# A minibinder at the surface of thiopurine S-methyltransferase

Target, thiopurine S-methyltransferase: MDTDFWLQRWQDGQTGFHQDEVMPLLQKHWPALQLPAHARVLVPLCGKTLDLHWLAAQGHRVLGVEISPLAVTQFFDDAGLQPQRHTSRAGEHCIAGPIEIICGDAFTLDASVLGDCTAVYDRAALVALPAALRQRYLETVYARLPAGCRGLLITLDYPQAEKAGPPFSVDAAEVHALFGTQWKVQELEHRDILDQEPRFRADGVTALSTGVYRLQRD

Starting binder, 64 residues: MTFTEMFPDVDEDTIEEILSFLAFYFVASYQGGNMTEEEGKEYLEEMEELAESRGLEIEDFFPR

Computed backbone of the complex, before any changes:
């Protein structure tokens, strides 16, 4: 296989997806969930996000899930942490203090892993999925979270015909359709962000908003 | 741990869904600046190894 060909194909896509800081919308809206300090928080498709550190600083136990072993290694190296490691059917578990990252596929995690996650923070996973996989994601990961689980979901809303994802557009109507049978959904904020996203504008996107939702499983 | 080591006992429908997800993950991460060129090469090589072990081609899972 010619990896240079594939890297070249995708090379010009620099966007604001990478974050060198804790997500401001997380910091702003997380208190609305009114979680106890030791709540176990699932962060699917966590990458190298600094948000895990912020959530741990709130007193939470953090469970990240990330498919890329390189991203997991870089997360702990950047933090100056040496995780303890063990393997289960779910993948490789890397644990340092209040932060655990499972290097594996979130779709395969069962209730033995997810069943004590009383909170979820989803800023990267839902928008990474093409429409065909979003329903399965709800029927697996979210369906395996316990009753009473509270969540913060952050999405993008833009005309999907103007730019192919990922990240994909998941507007408020779709959020309500995906979650509304078993989750209470409340929109906390809807903000126009096109001016802060020059790559989207350069690609011809005419409108771009972020949506922030509080979720609660019945 | 490589992708092949992470997914040793998945059926044919599940492996294709995994590869589809890995392809979309790669595009989002690489275009988003969350993946260096070196990380991208290793990711694609591991993805190819997984696909070939199951008689599949990674090209089939990327948008044209």
């Amino acid at each position: 296989m010619d990896t240079d060909f594939w890297l070249q194909r995708w090379q010009d896509g620099q966007t604001g997806f990478h974050q060198d800081e804790v997500m401001p919308l997380l910091q702003k809206h997380w208190p609305a969930l009114q979680l106890p300090a030791h709540a176990r928080v699932l962060v699917p498709l966590c990458g190298k996000t600094l948000d895990l550190h912020w959530l741990a600083a709130q007193g939470h136990r953090v469970l990240g899930v990330e498919i890329s072993p390189l991203a997991v290694t870089q997360f702990f190296d950047d933090a100056g942490l040496q995780p303890q490691r063990h393997t289960s059917r779910a993948g490789e578990h890397c644990i340092a203090g209040p932060i655990e990252i499972i290097c594996g596929d979130a779709f395969t995690l069962d209730a033995s892993v997810l069943g004590d996650c009383t909170a979820v923070y989803d800023r990267a996973a839902l928008v990474a999925l093409p429409a065909a996989l979003r329903q399965r994601y709800l029927e697996t990961v979210y369906a395996r979270l316990p009753a009473g689980c509270r969540g913060l979901l952050i999405t993008l809303d833009y005309p999907q015909a103007e730019k192919a994802g990922p990240p994909f557009s998941v507007d408020a109507a779709e959020v309500h359709a995906l979650f509304g049978t078993q989750w209470k959904v409340q929109e906390l904020e809807h903000r126009d962000i096109l001016d802060q996203e020059p790559r989207f504008r350069a690609d011809g996107v005419t409108a771009l908003s972020t949506g922030v939702y509080r979720l609660q499983r019945d | 741990m490589t992708f092949t080591e992470m997914f040793p006992d998945v059926d044919e429908d599940t492996i294709e869904e995994i590869l589809s997800f890995l392809a979309f993950y790669f595009v989002a991460s690489y275009q988003g600046g969350n993946m260096t060129e070196e990380e991208g090469k290793e990711y694609l090589e591991e993805m190819e190894e997984l696909a070939e072990s199951r008689g599949l081609e990674i090209e089939d899972f990327f948008p044209r």

The site took in the target's N-terminal helix (T3 to Q11), loops and a short helix around L45, I67 and Q74, and a region running from F107 to the helix bearing L133 and Y137. Nothing here was measured: the complexes were predicted structures, and effects on binding were inferred from their interface scores. Each mutant was made from the best design so far, the incumbent, and compared with it.

## The start of the first helix

The first mutant carried E17->M in the binder's first helix. The starting design had no reliably modelled pose, so E17 had no assignable partners. Predicted affinity rose sharply, and the mutant became the incumbent. M17 lay against target F107, L129, L133, R136 and Y137. This largely nonpolar patch probably suited a flexible, greasy side chain far better than a carboxylate, which is costly to strip of water.

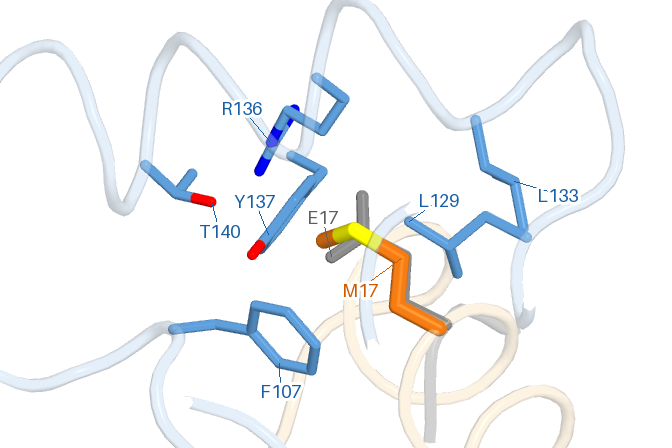
E17->M, with the old binder laid onto the new pose, near target F107, L129, L133, R136 and Y137; the old side chain is gray, the new one orange and target residues blue. The close-ups each come from a single predicted structure, whose polar contacts are dashed; the discussion ignores those that don't recur across predictions.

Next door, E16->D shortened a binder side chain that rested on target L133. The score was essentially unchanged, and E16 stayed. D16 still reached L133, suggesting that the extra methylene mattered little. Elsewhere, binder F24 met target F17, and binder R64 came near the like charge of target R9.

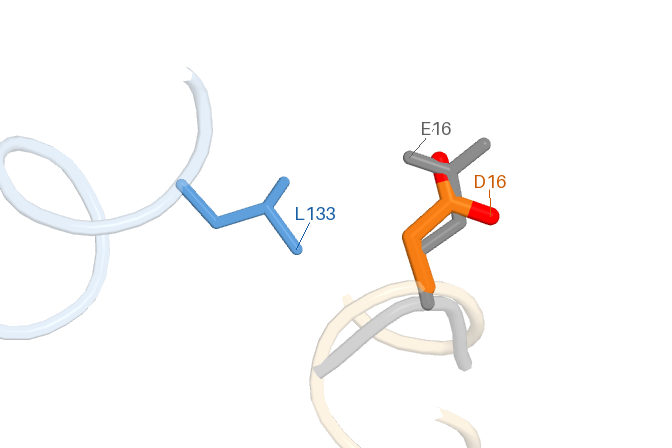
E16->D beside target L133.

The change T14->I replaced a binder threonine that lay against target F107. It was superior by the score and was carried forward. I14 touched the same ring, and the design gained despite losing a salt bridge between binder D11 and target R136. Isoleucine keeps threonine's branched shape but has hydrocarbon in place of the hydroxyl, plausibly a better match for an aromatic surface.

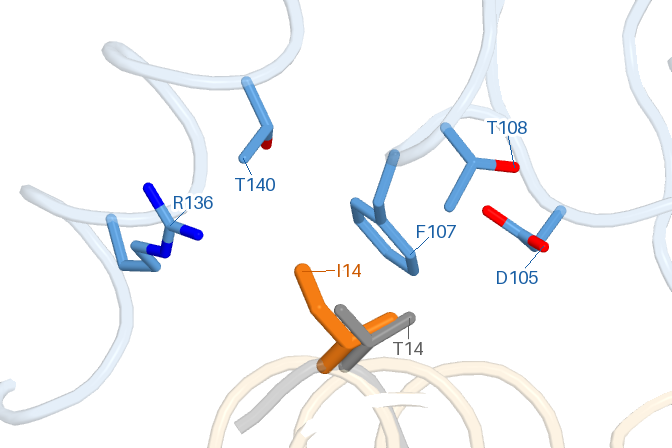
T14->I with target D105, F107, T108 and R136.

## Facing the target's N-terminal helix

One mutant combined Y30->Q and F62->Q. Binder Y30 had covered target L7, W10 and Q11, while F62, in the binder's tail, lay on target W6 and W10. Predicted affinity fell, and the pair was dropped. Q30 kept W10 and hydrogen-bonded to the backbone of target R9; Q62 touched target F5 and W6. Binder Q31 lost target W10, among other shifts. Amides probably covered the tryptophan-rich surface less well than rings, though neither change could be blamed individually.

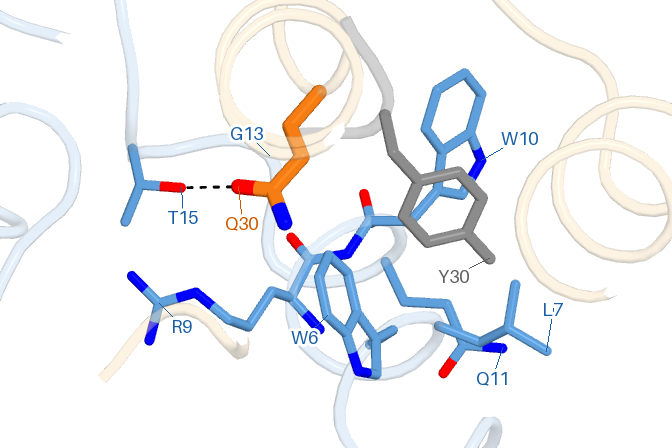
Y30->Q among target L7, R9, W10 and Q11.

At the binder's C-terminus, R64->Q altered a residue that only grazed target R9 and A164. Predicted affinity held level, and the incumbent remained. Q64 merely brushed R9, so removing a positive charge near that arginine apparently offered little.

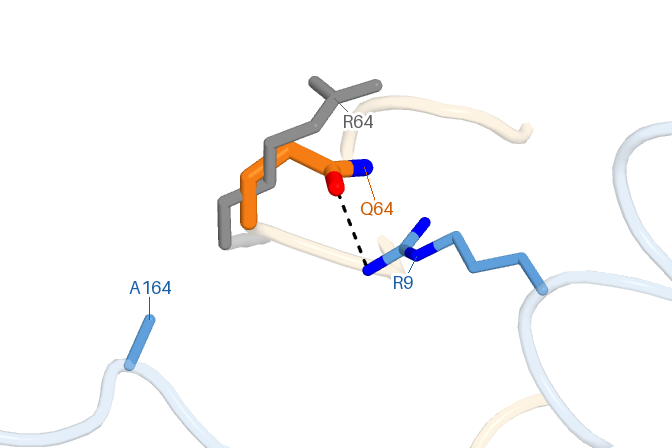
R64->Q near target R9 and A164.

## Around target E66 to A71, and the binder's ends

The changes M6->Q and Y25->R came together. Binder M6, in a loop, had rested on target P69, and Y25, in the first helix, on target G47, S68 and A71. The pair was expected to enhance affinity, and both entered the incumbent. Q6 lightly touched target I67, P69, C103 and G104. R25 lay along target E66 and S68, forming a salt bridge with E66 and a hydrogen bond to the backbone of L45, which binder F24 now also contacted. A long cationic donor suited an acid beside an available backbone carbonyl and offered a likely explanation, but this mutant did not separate the two changes.

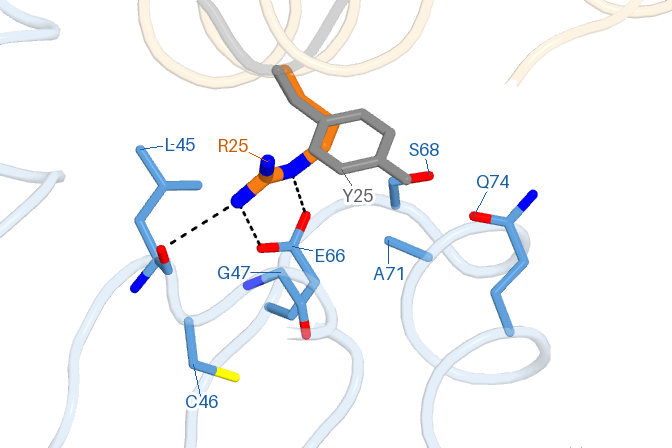
Y25->R with target L45, G47, E66, S68 and A71.

E16->D was then paired with F62->L, altering the binder's contacts with target L133 and with target W6 and W10, respectively. The mutant was neither superior nor inferior by the score and was not kept. D16 retained L133, L62 retained only W6, and binder K41 lost its salt bridge to target D4. A smaller hydrophobe thus seemed tolerable at position 62.

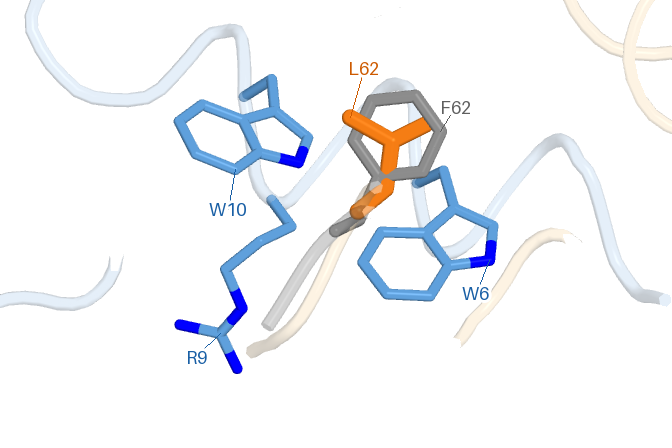
F62->L beside target W6, R9 and W10.

Near the binder's N-terminus, F3->I removed a ring that scarcely reached target P69. This was expected to reduce affinity, so F3 stayed. I3 actually made firmer contact with P69, while binder P63 traded target A164 for W10 and binder K41 gained target T3. These contacts did not explain the loss.

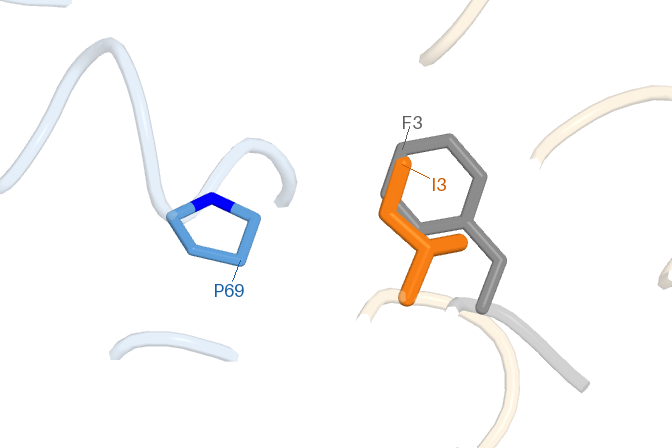
F3->I next to target P69.

## The later first helix and the following loop

In the mutant carrying L22->V and G33->R, the original binder leucine had sat against target I67, and the loop glycine had skimmed target Q14. Predicted affinity fell steeply, and neither change survived. V22 still touched I67, but binder F21 no longer did, and R33 found no stable partner. Valine is shorter and less favorable in helices, and glycine permits turns that arginine resists; either change could have disturbed the fit.

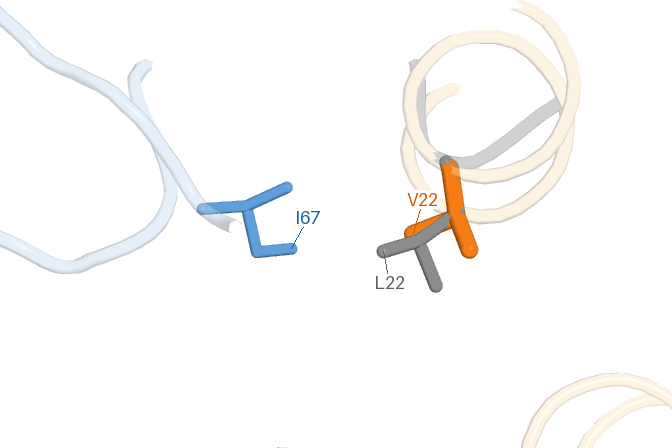
L22->V against target I67.

The loop change N34->D put a charge on a binder residue that hydrogen-bonded to target K48 and, through backbone, to Q74. By the score it was equivalent to the incumbent, which stood. D34 formed a salt bridge with K48 and kept the Q74 bond. The stronger attraction may have been offset by the cost of desolvating the charges.

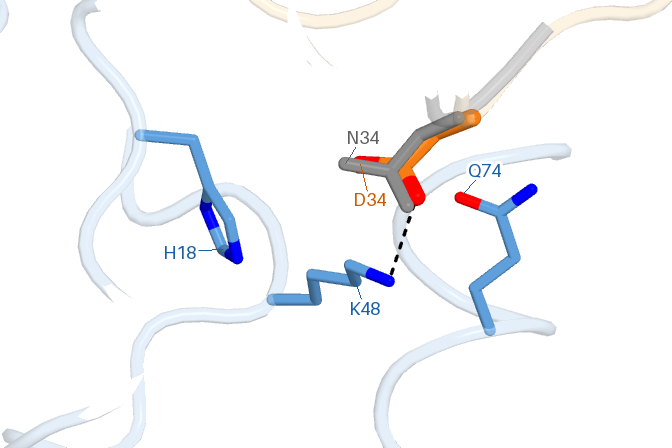
N34->D with target H18, K48 and Q74.

## The tail and the faces of the first helix

A28->E and R64->S involved a binder alanine without lasting target contact and the terminal arginine that skirted target R9 and A164. Predicted affinity barely moved, and the pair was set aside. E28 found no steady partner and S64 stayed equally peripheral, consistent with both positions contributing little.

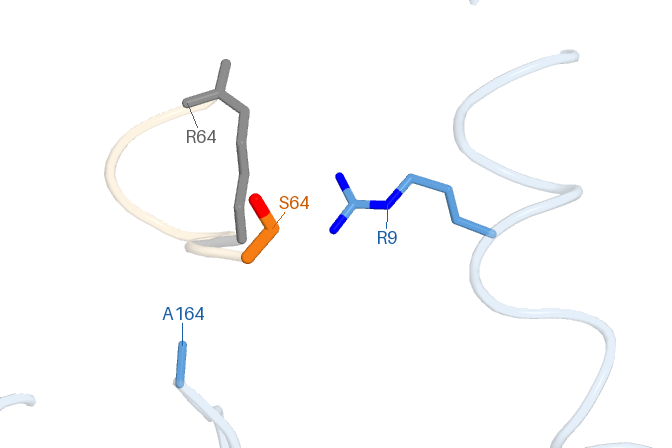
R64->S near target R9 and A164.

Two rings entered the binder's tail through I58->F and R64->F. I58 had touched target M1, and R64 had only fringe contacts with target R9 and A164. No appreciable change in affinity was expected, and the incumbent was retained. F58 reached target M1 and W6, while F64 lay on target W6, R9 and W10. The added packing brought no evident benefit, perhaps because ordering a mobile tail has its own cost.

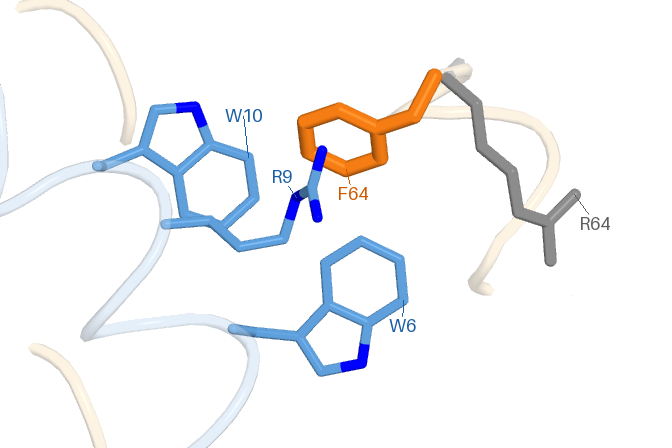
R64->F with target W6, R9 and W10.

Another mutant joined F21->M with V27->L. Binder F21 had nestled among target L45, I67, F107, A125, A128 and L129, and V27 had touched target W10. It scored on a par with the incumbent and was not adopted. M21 kept those partners except A128, and L27 added target P166. In the tail, binder F62 lost target W6 and P63 lost A164. Methionine appeared able to fill much of the ring's space, although L27 could have masked a loss.

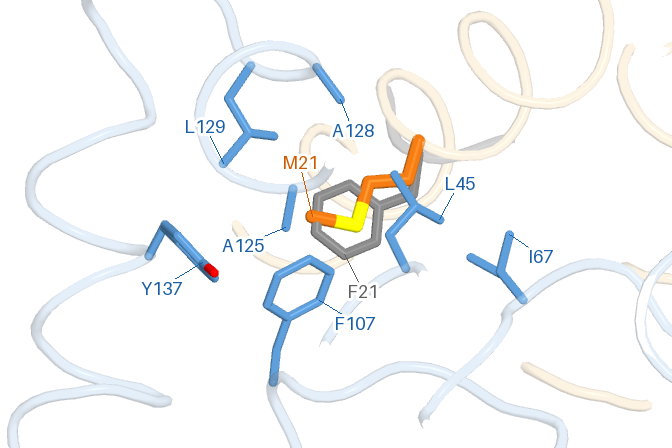
F21->M among target L45, I67, F107, A125, A128 and L129.

E16->D was tested alone again, at the binder position lying on target L133. Once more predicted affinity was steady, and glutamate remained. D16 preserved the contact, reinforcing the impression that either acid served.

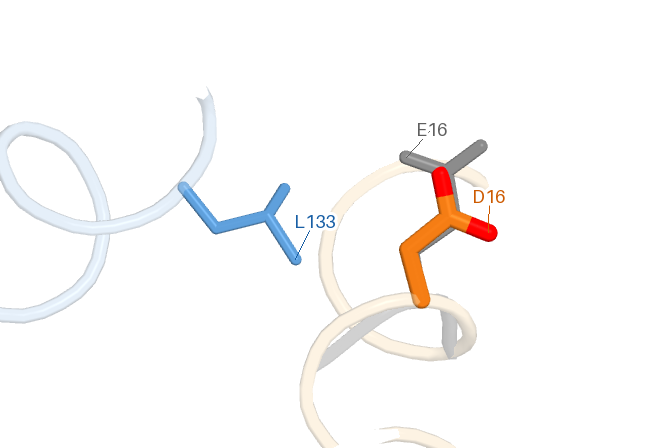
E16->D alongside target L133.

## The middle of the first helix

R25->F removed the binder arginine that paired with target E66, lay along S68 and hydrogen-bonded to the L45 backbone. The mutant proved inferior by the score and was discarded. F25 touched target G47, S68 and A71, just as tyrosine had, and binder F24 lost target L45. Because this change stood alone, it supported the inference that arginine's polar interactions were worth more here than aromatic packing.

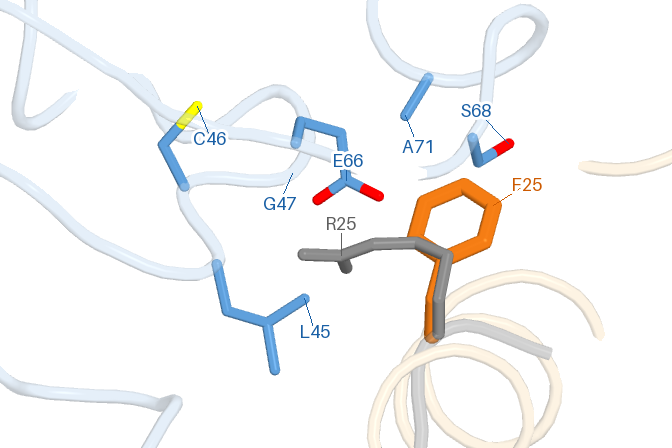
R25->F with target L45, G47, E66, S68 and A71.

F21->M was also combined with L22->M. Binder F21 had occupied the hollow lined by target L45, I67, F107, A125, A128 and L129, with L22 beside it on I67. Predicted affinity fell, leaving the incumbent in place. M22 touched I67, but M21 lost both I67 and A128; new contacts elsewhere, including a salt bridge from binder D11 to target R136, did not make up the difference. Both mutants that altered L22 had lost the contact between binder position 21 and target I67, suggesting that leucine helped seat its neighbor, though it was never changed alone.

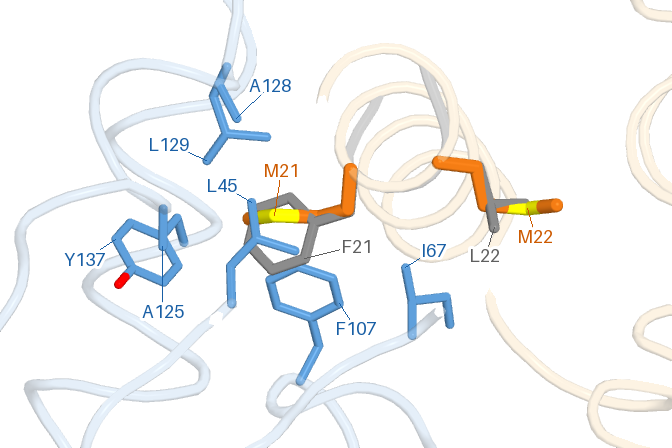
F21->M and L22->M near target L45, I67, F107, A125, A128 and L129.

## The whole interface

The best design carried M6->Q, T14->I, E17->M and Y25->R. It had a confidently modelled interface and was far superior to the start by the score.

Final binder: MTFTEQFPDVDEDIIEMILSFLAFRFVASYQGGNMTEEEGKEYLEEMEELAESRGLEIEDFFPR

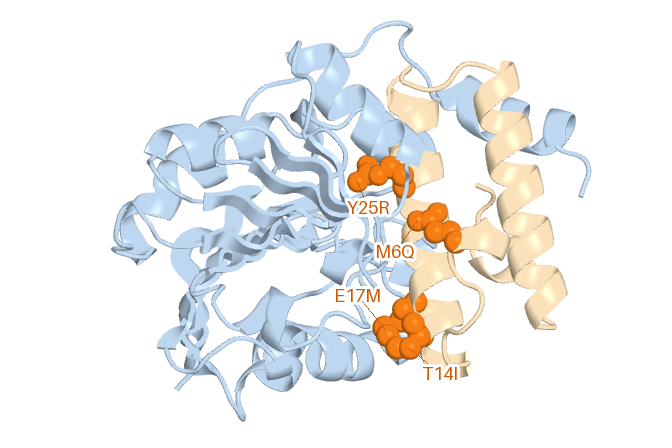
The final complex, with the target pale blue, the binder pale orange and side chains that differ from the start as orange spheres.

The predictions favored a binder whose first helix presented a hydrophobic face to the region around target F107. That meant methionine rather than glutamate at binder position 17 and isoleucine at 14, with F21 and L22 preserved beside target I67. At position 25 they favored arginine, reaching target E66 and the L45 backbone, over an aromatic ring. Across target W6, L7 and W10, they favored keeping nonpolar cover such as binder Y30 and F62, although leucine appeared acceptable at 62.

The predictions argued against replacing both of those rings with glutamine, against isoleucine at binder position 3, and against altering L22 together with F21 or G33. The substitutions tried at binder positions 16, 28, 34, 58 and 64 made little difference. Extra packing or a new salt bridge at those margins did not raise predicted affinity; the gains came with side chains on the first helix that matched the chemistry of the target surface opposite them.